# Changing a minibinder against the putative lipoprotein VirB7

The target was the type IV secretion system putative lipoprotein VirB7 from Cellvibrionaceae.

Target sequence: MKKLFPIALAVALLAGCSKPSPLHQSMEDMGGAFNAMKDSDSIPAIKEQVALFKAGLNIAKDQPVRPEDQATFDEGIEELNILVVSIEAAVAANNLPVAKELMGKLGDARKKYHDKLGVKKK

Starting binder: QSEISKEALVEAIKRLIEIIKKLKEEYPEAREELSAIAEALEKILKIQKNIGISPELLEALLQAMIEALKQILEKEKQ

Structure prediction before any mutation:
Amino acid sequence: MKKLFPIALAVALLAGCSKPSPLHQSMEDMGGAFNAMKDSDSIPAIKEQVALFKAGLNIAKDQPVRPEDQATFDEGIEELNILVVSIEAAVAANNLPVAKELMGKLGDARKKYHDKLGVKKK
Amino acid sequence: QSEISKEALVEAIKRLIEIIKKLKEEYPEAREELSAIAEALEKILKIQKNIGISPELLEALLQAMIEALKQILEKEKQ
Repeated sequence: MKKLFPIALAVALLAGCSKPSPLHQSMEDMGGAFNAMKDSDSIPAIKEQVALFKAGLNIAKDQPVRPEDQATFDEGIEELNILVVSIEAAVAANNLPVAKELMGKLGDARKKYHDKLGVKKK
Repeated sequence: QSEISKEALVEAIKRLIEIIKKLKEEYPEAREELSAIAEALEKILKIQKNIGISPELLEALLQAMIEALKQILEKEKQ
């Protein structure tokens, strides 16, 4: 009986710990992968980083957003997705210049939708 | 400025997919690379129906896929 009280208190304290939302975390993971592939001249390294970006994108697409943002958010997810698959095709072709050009488009699209969604509402 | 319409770009993408299907038969050793380009183009076609993609971005994606395809074919013709 006495051991259960300390355990219940410890669980309550852990439940009070704040963590980034899955959306926030996936956006950070996508940013990290984007920066890593942008700084790389290695097709194998770019292949690995675009896969990490894609994983973050797949998590982000399933996250809750405000109803008024849903259409813009979904459009952004879809535009990022076509850029990801286009980069994957350039990687498969071993075409570094095309992959790097598409990374520029990916960065522009990510910034555009970040700005459109009003992320600075803090 | 003379801008290519979205409808013309969509038609060009569809034709390029059909060309790639034939190229996979002619260059079987590049099948995986050719398939990656065709899959990207097919996904672009599917998604552009659902979003307001700009004609400029759609054209840039098409041109990027054409350039990747040219590199594959140049390598295979050596």

All structures and outcomes here were predicted by computation, and no affinity was measured.

## Variant 1: Lys49→Ala

Lys49→Ala, in the binder's second helix, was predicted to be strongly damaging compared with the starting design, which served as the reference. Neither side chain made steady contact with the target, although binder Ile51 lost its contact with target Glu79. The lysine may have supported the binder's fold or complemented the target's acidic residues from a distance, but the contacts did not explain so large an effect. Lys49 was retained.

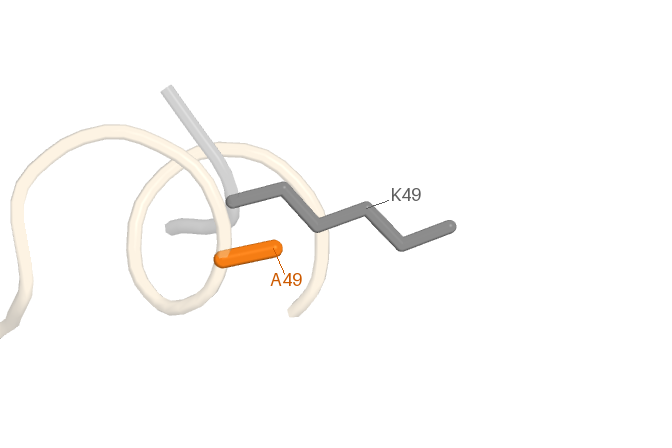
Lys49→Ala, with the old side chain in gray and the new one in orange; target residues are blue in close-ups, but none is near enough to appear here. In every panel, a dashed line is a polar contact in that particular model; the description keeps to bonds found in a majority of the models.

## Variant 2: Gln71→Glu

The predicted effect of Gln71→Glu, in the binder's third helix, was negative. Glutamine had hydrogen-bonded to target Asn95 and to the backbone of target Ala93 and Asn94, whereas glutamate only grazed them. The two side chains have similar shapes, but a carboxylate cannot donate a hydrogen bond as an amide can, and its charge may have been poorly accommodated. The change was dropped.

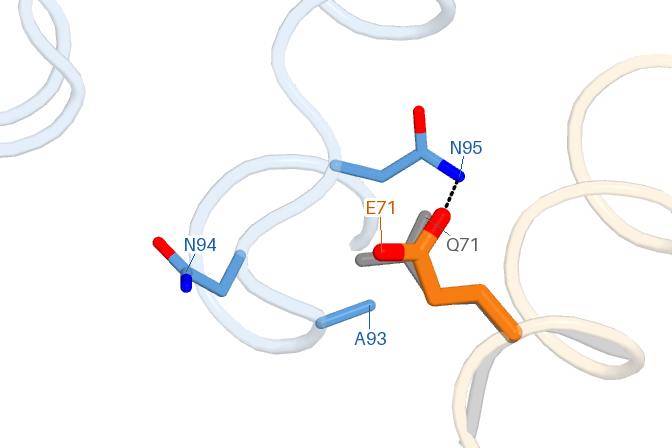
Gln71→Glu beside target Ala93, Asn94 and Asn95.

## Variant 3: Gln71→Thr

Gln71→Thr was predicted to be advantageous. Threonine gave up the bonds to the target backbone but still lay against target Asn95, a loop residue, and hydrogen-bonded to it. The backbone bonds were therefore dispensable, and a short, neutral side chain may have engaged Asn95 at a lower cost in flexibility. This variant became the reference.

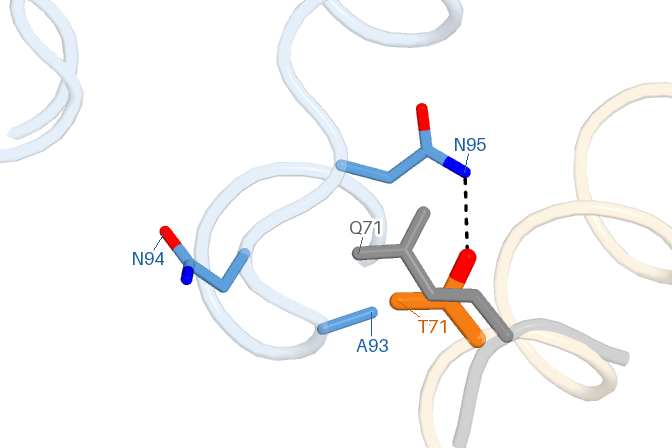
Gln71→Thr beside target Ala93, Asn94 and Asn95.

## Variant 4: Met65→Phe

Met65→Phe, in the third helix, was predicted to destabilize the complex greatly. Like methionine, phenylalanine touched target Ser86 and Ala89, but contacts shifted elsewhere. Binder Glu33 moved from target Ala92 to Ala93, while binder Ala40 and Ile51 parted from target Val85 and Glu79, respectively. The rigid ring may have nudged the second helix out of position against the target. Met65 stayed.

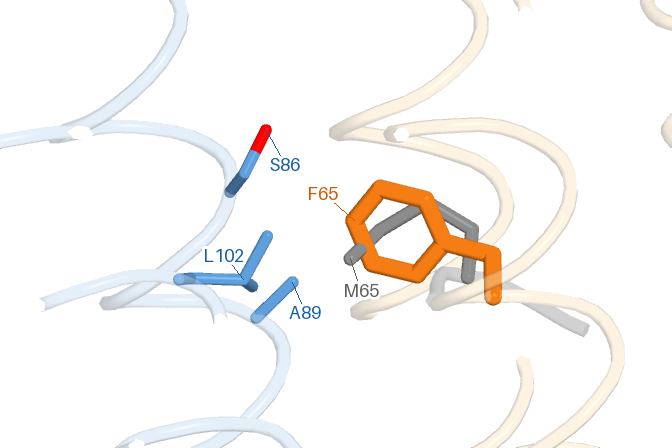
Met65→Phe with target Ser86, Ala89 and Leu102.

## Variant 5: Ala40→Leu

For Ala40→Leu, in the second helix, the predicted effect was strongly negative. Alanine had rested against target Val85, and with leucine the binder could no longer be placed reliably on the target. The helices probably approached too closely here to admit a side chain that large. Ala40 was kept.

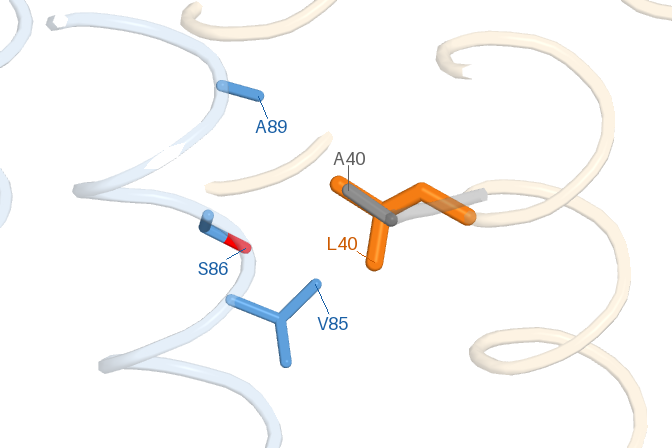
Ala40→Leu with target Val85, Ser86 and Ala89.

## Variant 6: Ala64→Val/Ile72→Tyr

The third-helix pair Ala64→Val/Ile72→Tyr was predicted to be severely damaging. In the reference, binder Ala64 met target Leu102 and binder Ile72 met target Ala93, but the variant had no dependable binding arrangement. Valine is a poorer helix former than alanine, and tyrosine is bulkier than isoleucine, so either change or both could have been responsible. Neither was adopted.

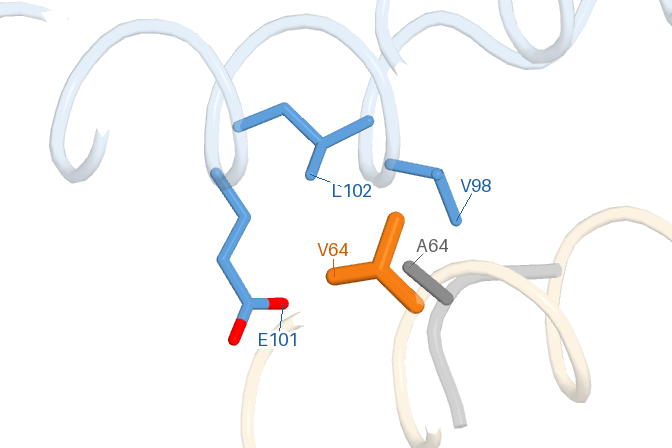
Ala64→Val with target Val98, Glu101 and Leu102.

## Variant 7: Met65→Ser

Met65→Ser was predicted to destabilize the complex sharply. Methionine had lain across target Ser86 and Ala89, whereas serine left the binder's position uncertain. Together with the phenylalanine result, this suggested a site that needed nonpolar bulk in an adaptable shape, with serine too small and polar to fill it. The reference was unchanged.

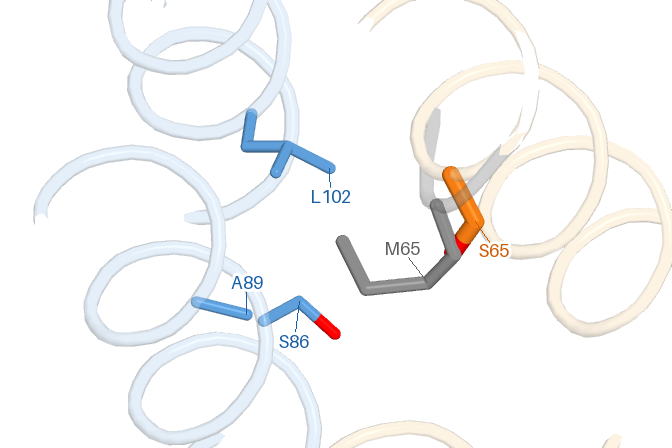
Met65→Ser with target Ser86, Ala89 and Leu102.

## Variant 8: Ala36→Leu

Ala36→Leu was predicted to be tolerated, with no clear gain. Both side chains contacted target Ala89, and the larger one found no additional partner. This position apparently had more room than binder position 40, one turn along the same helix, but room alone offered no benefit. Ala36 remained.

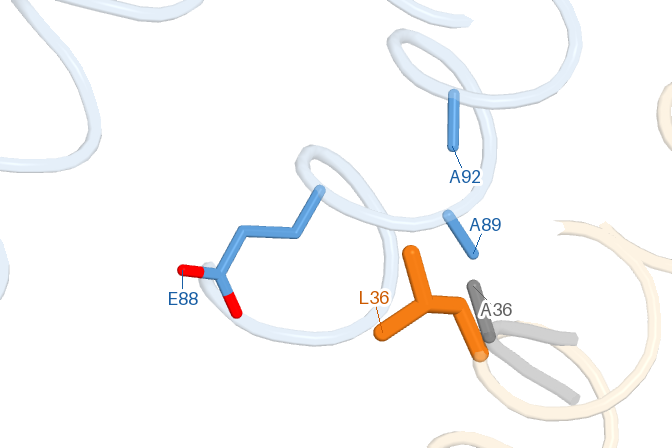
Ala36→Leu with target Glu88, Ala89 and Ala92.

## Variant 9: Met65→Phe/Ala68→Tyr

Met65→Phe/Ala68→Tyr had a strongly negative predicted effect. Binder Met65 had contacted target Ser86 and Ala89, and Ala68, a turn further along, had just reached target Ala90, Ala93 and Asn95. With both aromatic rings present, no trustworthy model of the complex emerged. Since Phe65 alone had been very damaging, the result said little about tyrosine. Both changes were discarded.

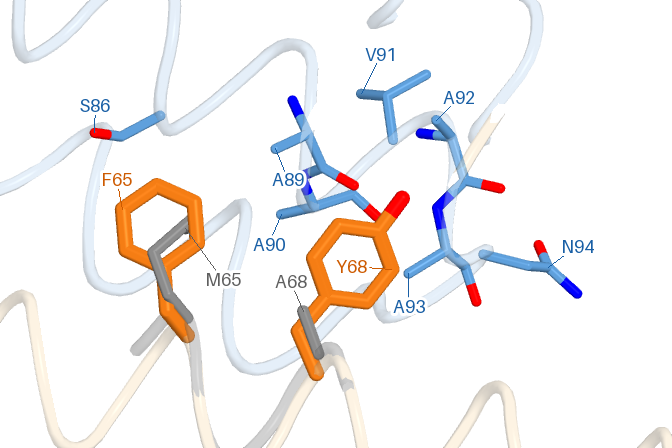
Met65→Phe/Ala68→Tyr laid onto the reference pose, with target Ser86 and Ala89 through Asn94.

## Variant 10: Ile37→Asn

Ile37→Asn, in the second helix, was predicted to be damaging. Both residues only brushed target Ala89, so the interface contacts gave no explanation. Isoleucine may have helped hold the binder's own helices together, a role that polar asparagine would fill poorly. Ile37 was retained.

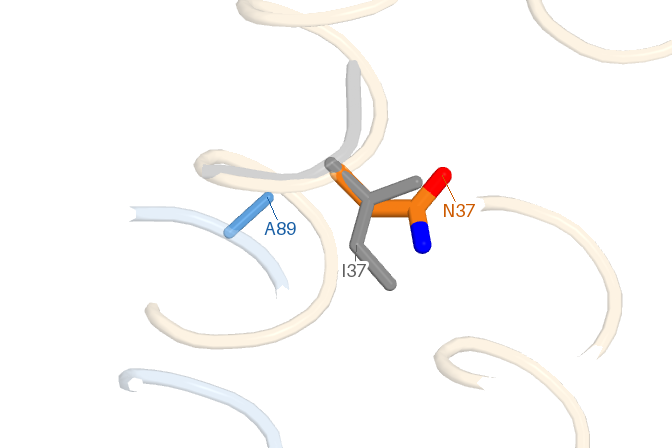
Ile37→Asn near target Ala89.

## Variant 11: Ile47→Thr/Ala68→Leu

Ile47→Thr/Ala68→Leu was predicted to stabilize the complex. On the second helix, Thr47 preserved isoleucine's contacts with target Glu78 and Ile82 and added a hydrogen bond to Glu78. On the third, where alanine had scarcely reached the target, Leu68 settled among target Ala89, Ala90, Ala93, Asn95 and Val98. Meanwhile, binder Ile51 lost contact with target Glu79, as did binder Met65 with target Ala89.

A hydroxyl suits an acidic neighbor, and leucine can cover the shallow nonpolar surface formed by clustered alanines. Either could have accounted for the gain, as neither was tested alone. Both were carried forward with Thr71 in the new reference.

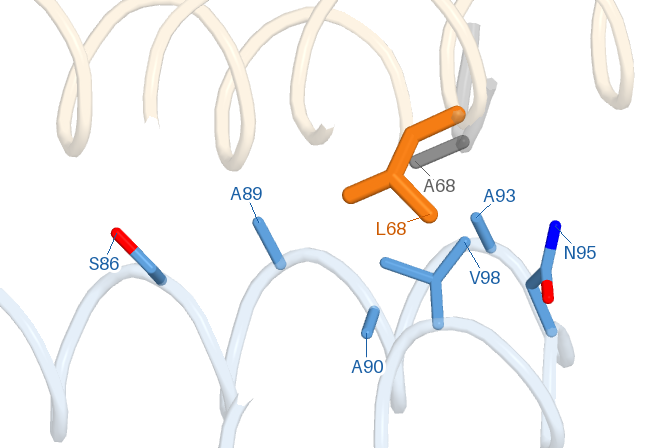
Ala68→Leu with target Ser86, Ala89, Ala90, Ala93, Asn95 and Val98.

## Variant 12: Thr47→Ile/Leu68→Gln

Thr47→Ile/Leu68→Gln was predicted to be highly damaging. It removed the hydroxyl bonded to target Glu78 and the leucine covering the target's alanine-rich patch, and the binding geometry became unreliable. Because Ile47 was restored, this sequence differed from variant 3 only in having glutamine instead of alanine at position 68. That implicated Gln68, perhaps through the cost of burying an amide against a largely nonpolar surface. Thr47 and Leu68 stayed.

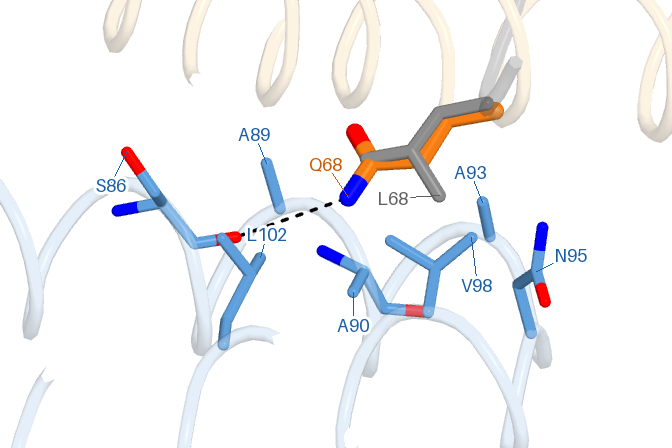
Leu68→Gln with target Ser86, Ala89, Ala90, Ala93, Asn95, Val98 and Leu102.

## Variant 13: Ile51→Phe

The predicted effect of Ile51→Phe, near the end of the second helix, was about neutral. The ring kept isoleucine's contacts with target Glu75 and Glu78 and also reached target Asp74, but binder Thr47 lost its hydrogen bond to Glu78. The gain and loss may have offset each other, or a larger nonpolar group may have offered little to this acidic patch. Ile51 was kept.

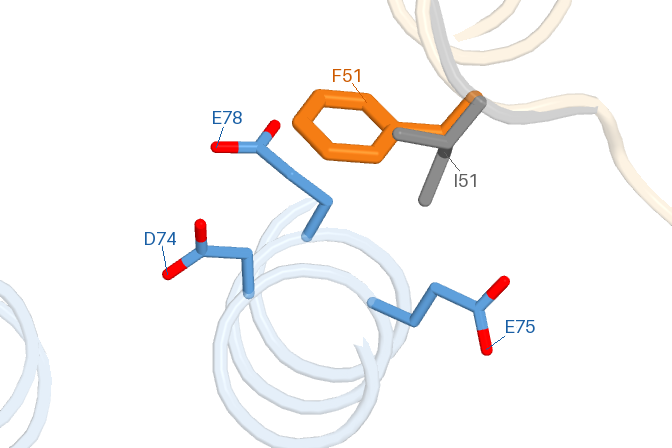
Ile51→Phe with target Asp74, Glu75 and Glu78.

## Variant 14: Ile51→Phe/Ala64→Leu

Ile51→Phe/Ala64→Leu was predicted to be tolerated, about level with the reference. Phe51 again reached target Asp74, and the bond from binder Thr47 to target Glu78 again disappeared. Where Ala64 had touched only target Leu102, leucine also met target Val98 and Glu101. Since Phe51 alone had fared similarly, this broader contact appeared to add little. Neither change was carried forward.

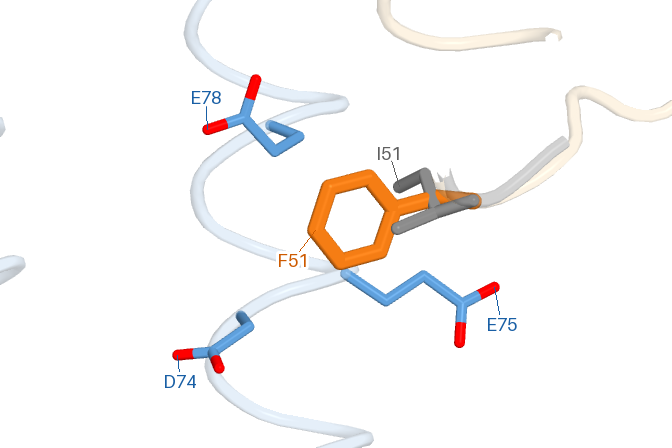
Ile51→Phe, from the paired changes, beside target Asp74, Glu75 and Glu78.

## Variant 15: Glu33→Pro

Glu33→Pro was predicted to leave the stability of the complex essentially unchanged. Proline rested on target Ala92, as glutamate had. Although proline usually disrupts helices, it is often accepted in their first turn, and this position lay near the start of the second helix. Glu33 remained.

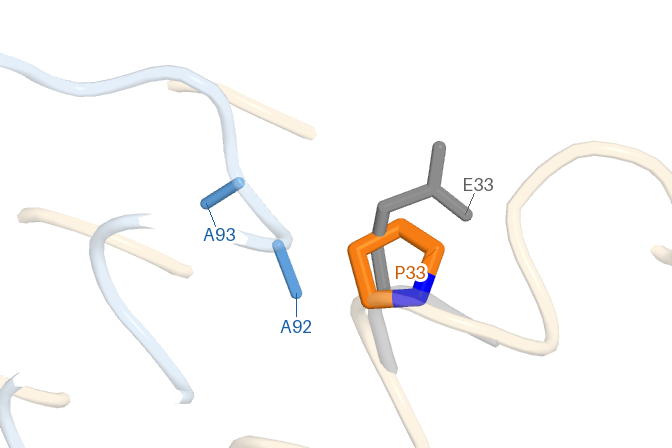
Glu33→Pro with target Ala92 and Ala93.

## Variant 16: Glu33→Arg/Ala60→Met

Glu33→Arg/Ala60→Met had no appreciable predicted effect. Arginine maintained the contact with target Ala92 despite the reversed charge. On the third helix, Met60 kept alanine's contact with target Lys105 and added target Leu102, which binder Ala64 no longer touched. One contact may simply have replaced another, and the reference stood.

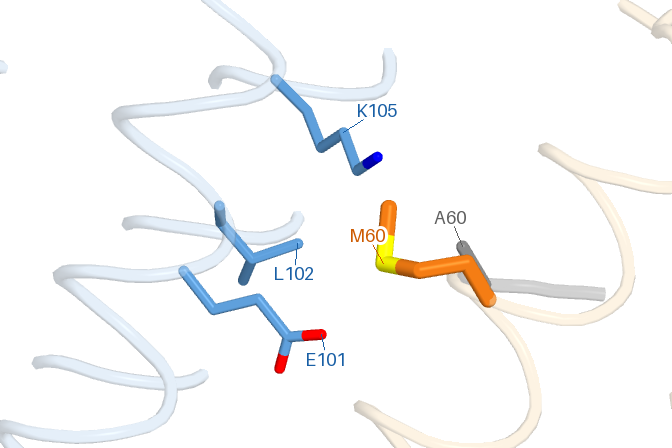
Ala60→Met with target Glu101, Leu102 and Lys105.

## The final design: Ile47→Thr/Ala68→Leu/Gln71→Thr

The best design overall was variant 11. Together, its changes were predicted to be strongly advantageous over the starting binder, and its interface was modelled with confidence.

Final binder: QSEISKEALVEAIKRLIEIIKKLKEEYPEAREELSAIAEALEKILKTQKNIGISPELLEALLQAMIELLKTILEKEKQ

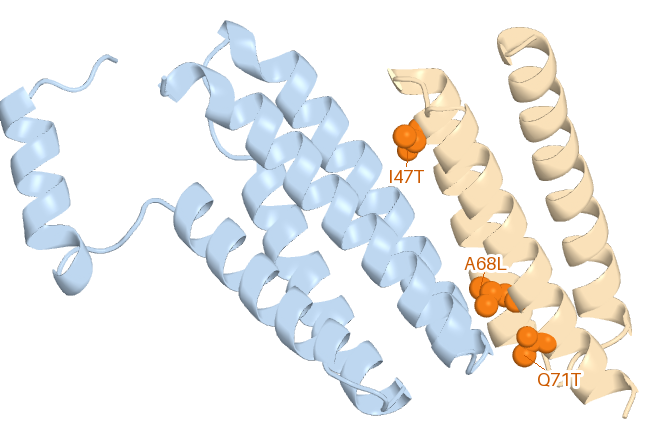
The final complex, with the target in pale blue, the binder in pale orange and the side chains from Ile47→Thr/Ala68→Leu/Gln71→Thr as orange spheres.

## What this target wants from a binder

The predictions favored two binder helices lying along the target's mostly helical surface from Glu75 to Lys105, with closely fitted nonpolar side chains in the middle. These were a small Ala40 against target Val85, a flexible Met65 against target Ser86, and Leu68 over the patch around target Ala90 and Ala93. Binder Ile44 and Leu61 covered target Ile82 but were never varied.

Toward the ends of the interface, the predictions favored short, neutral hydrogen-bonding residues: Thr71 for target Asn95 and Thr47 for target Glu78, although the gain with Thr47 could not be separated from that with Leu68. Binder positions 33, 36, 51, 60 and 64 accepted certain larger side chains without a predicted benefit.

The predictions argued against leucine at binder position 40, phenylalanine or serine at 65, polar amides at 37 and 68, glutamate at 71, and Val64 combined with Tyr72. They also favored keeping Lys49, a reminder that a residue can matter without steadily touching the target.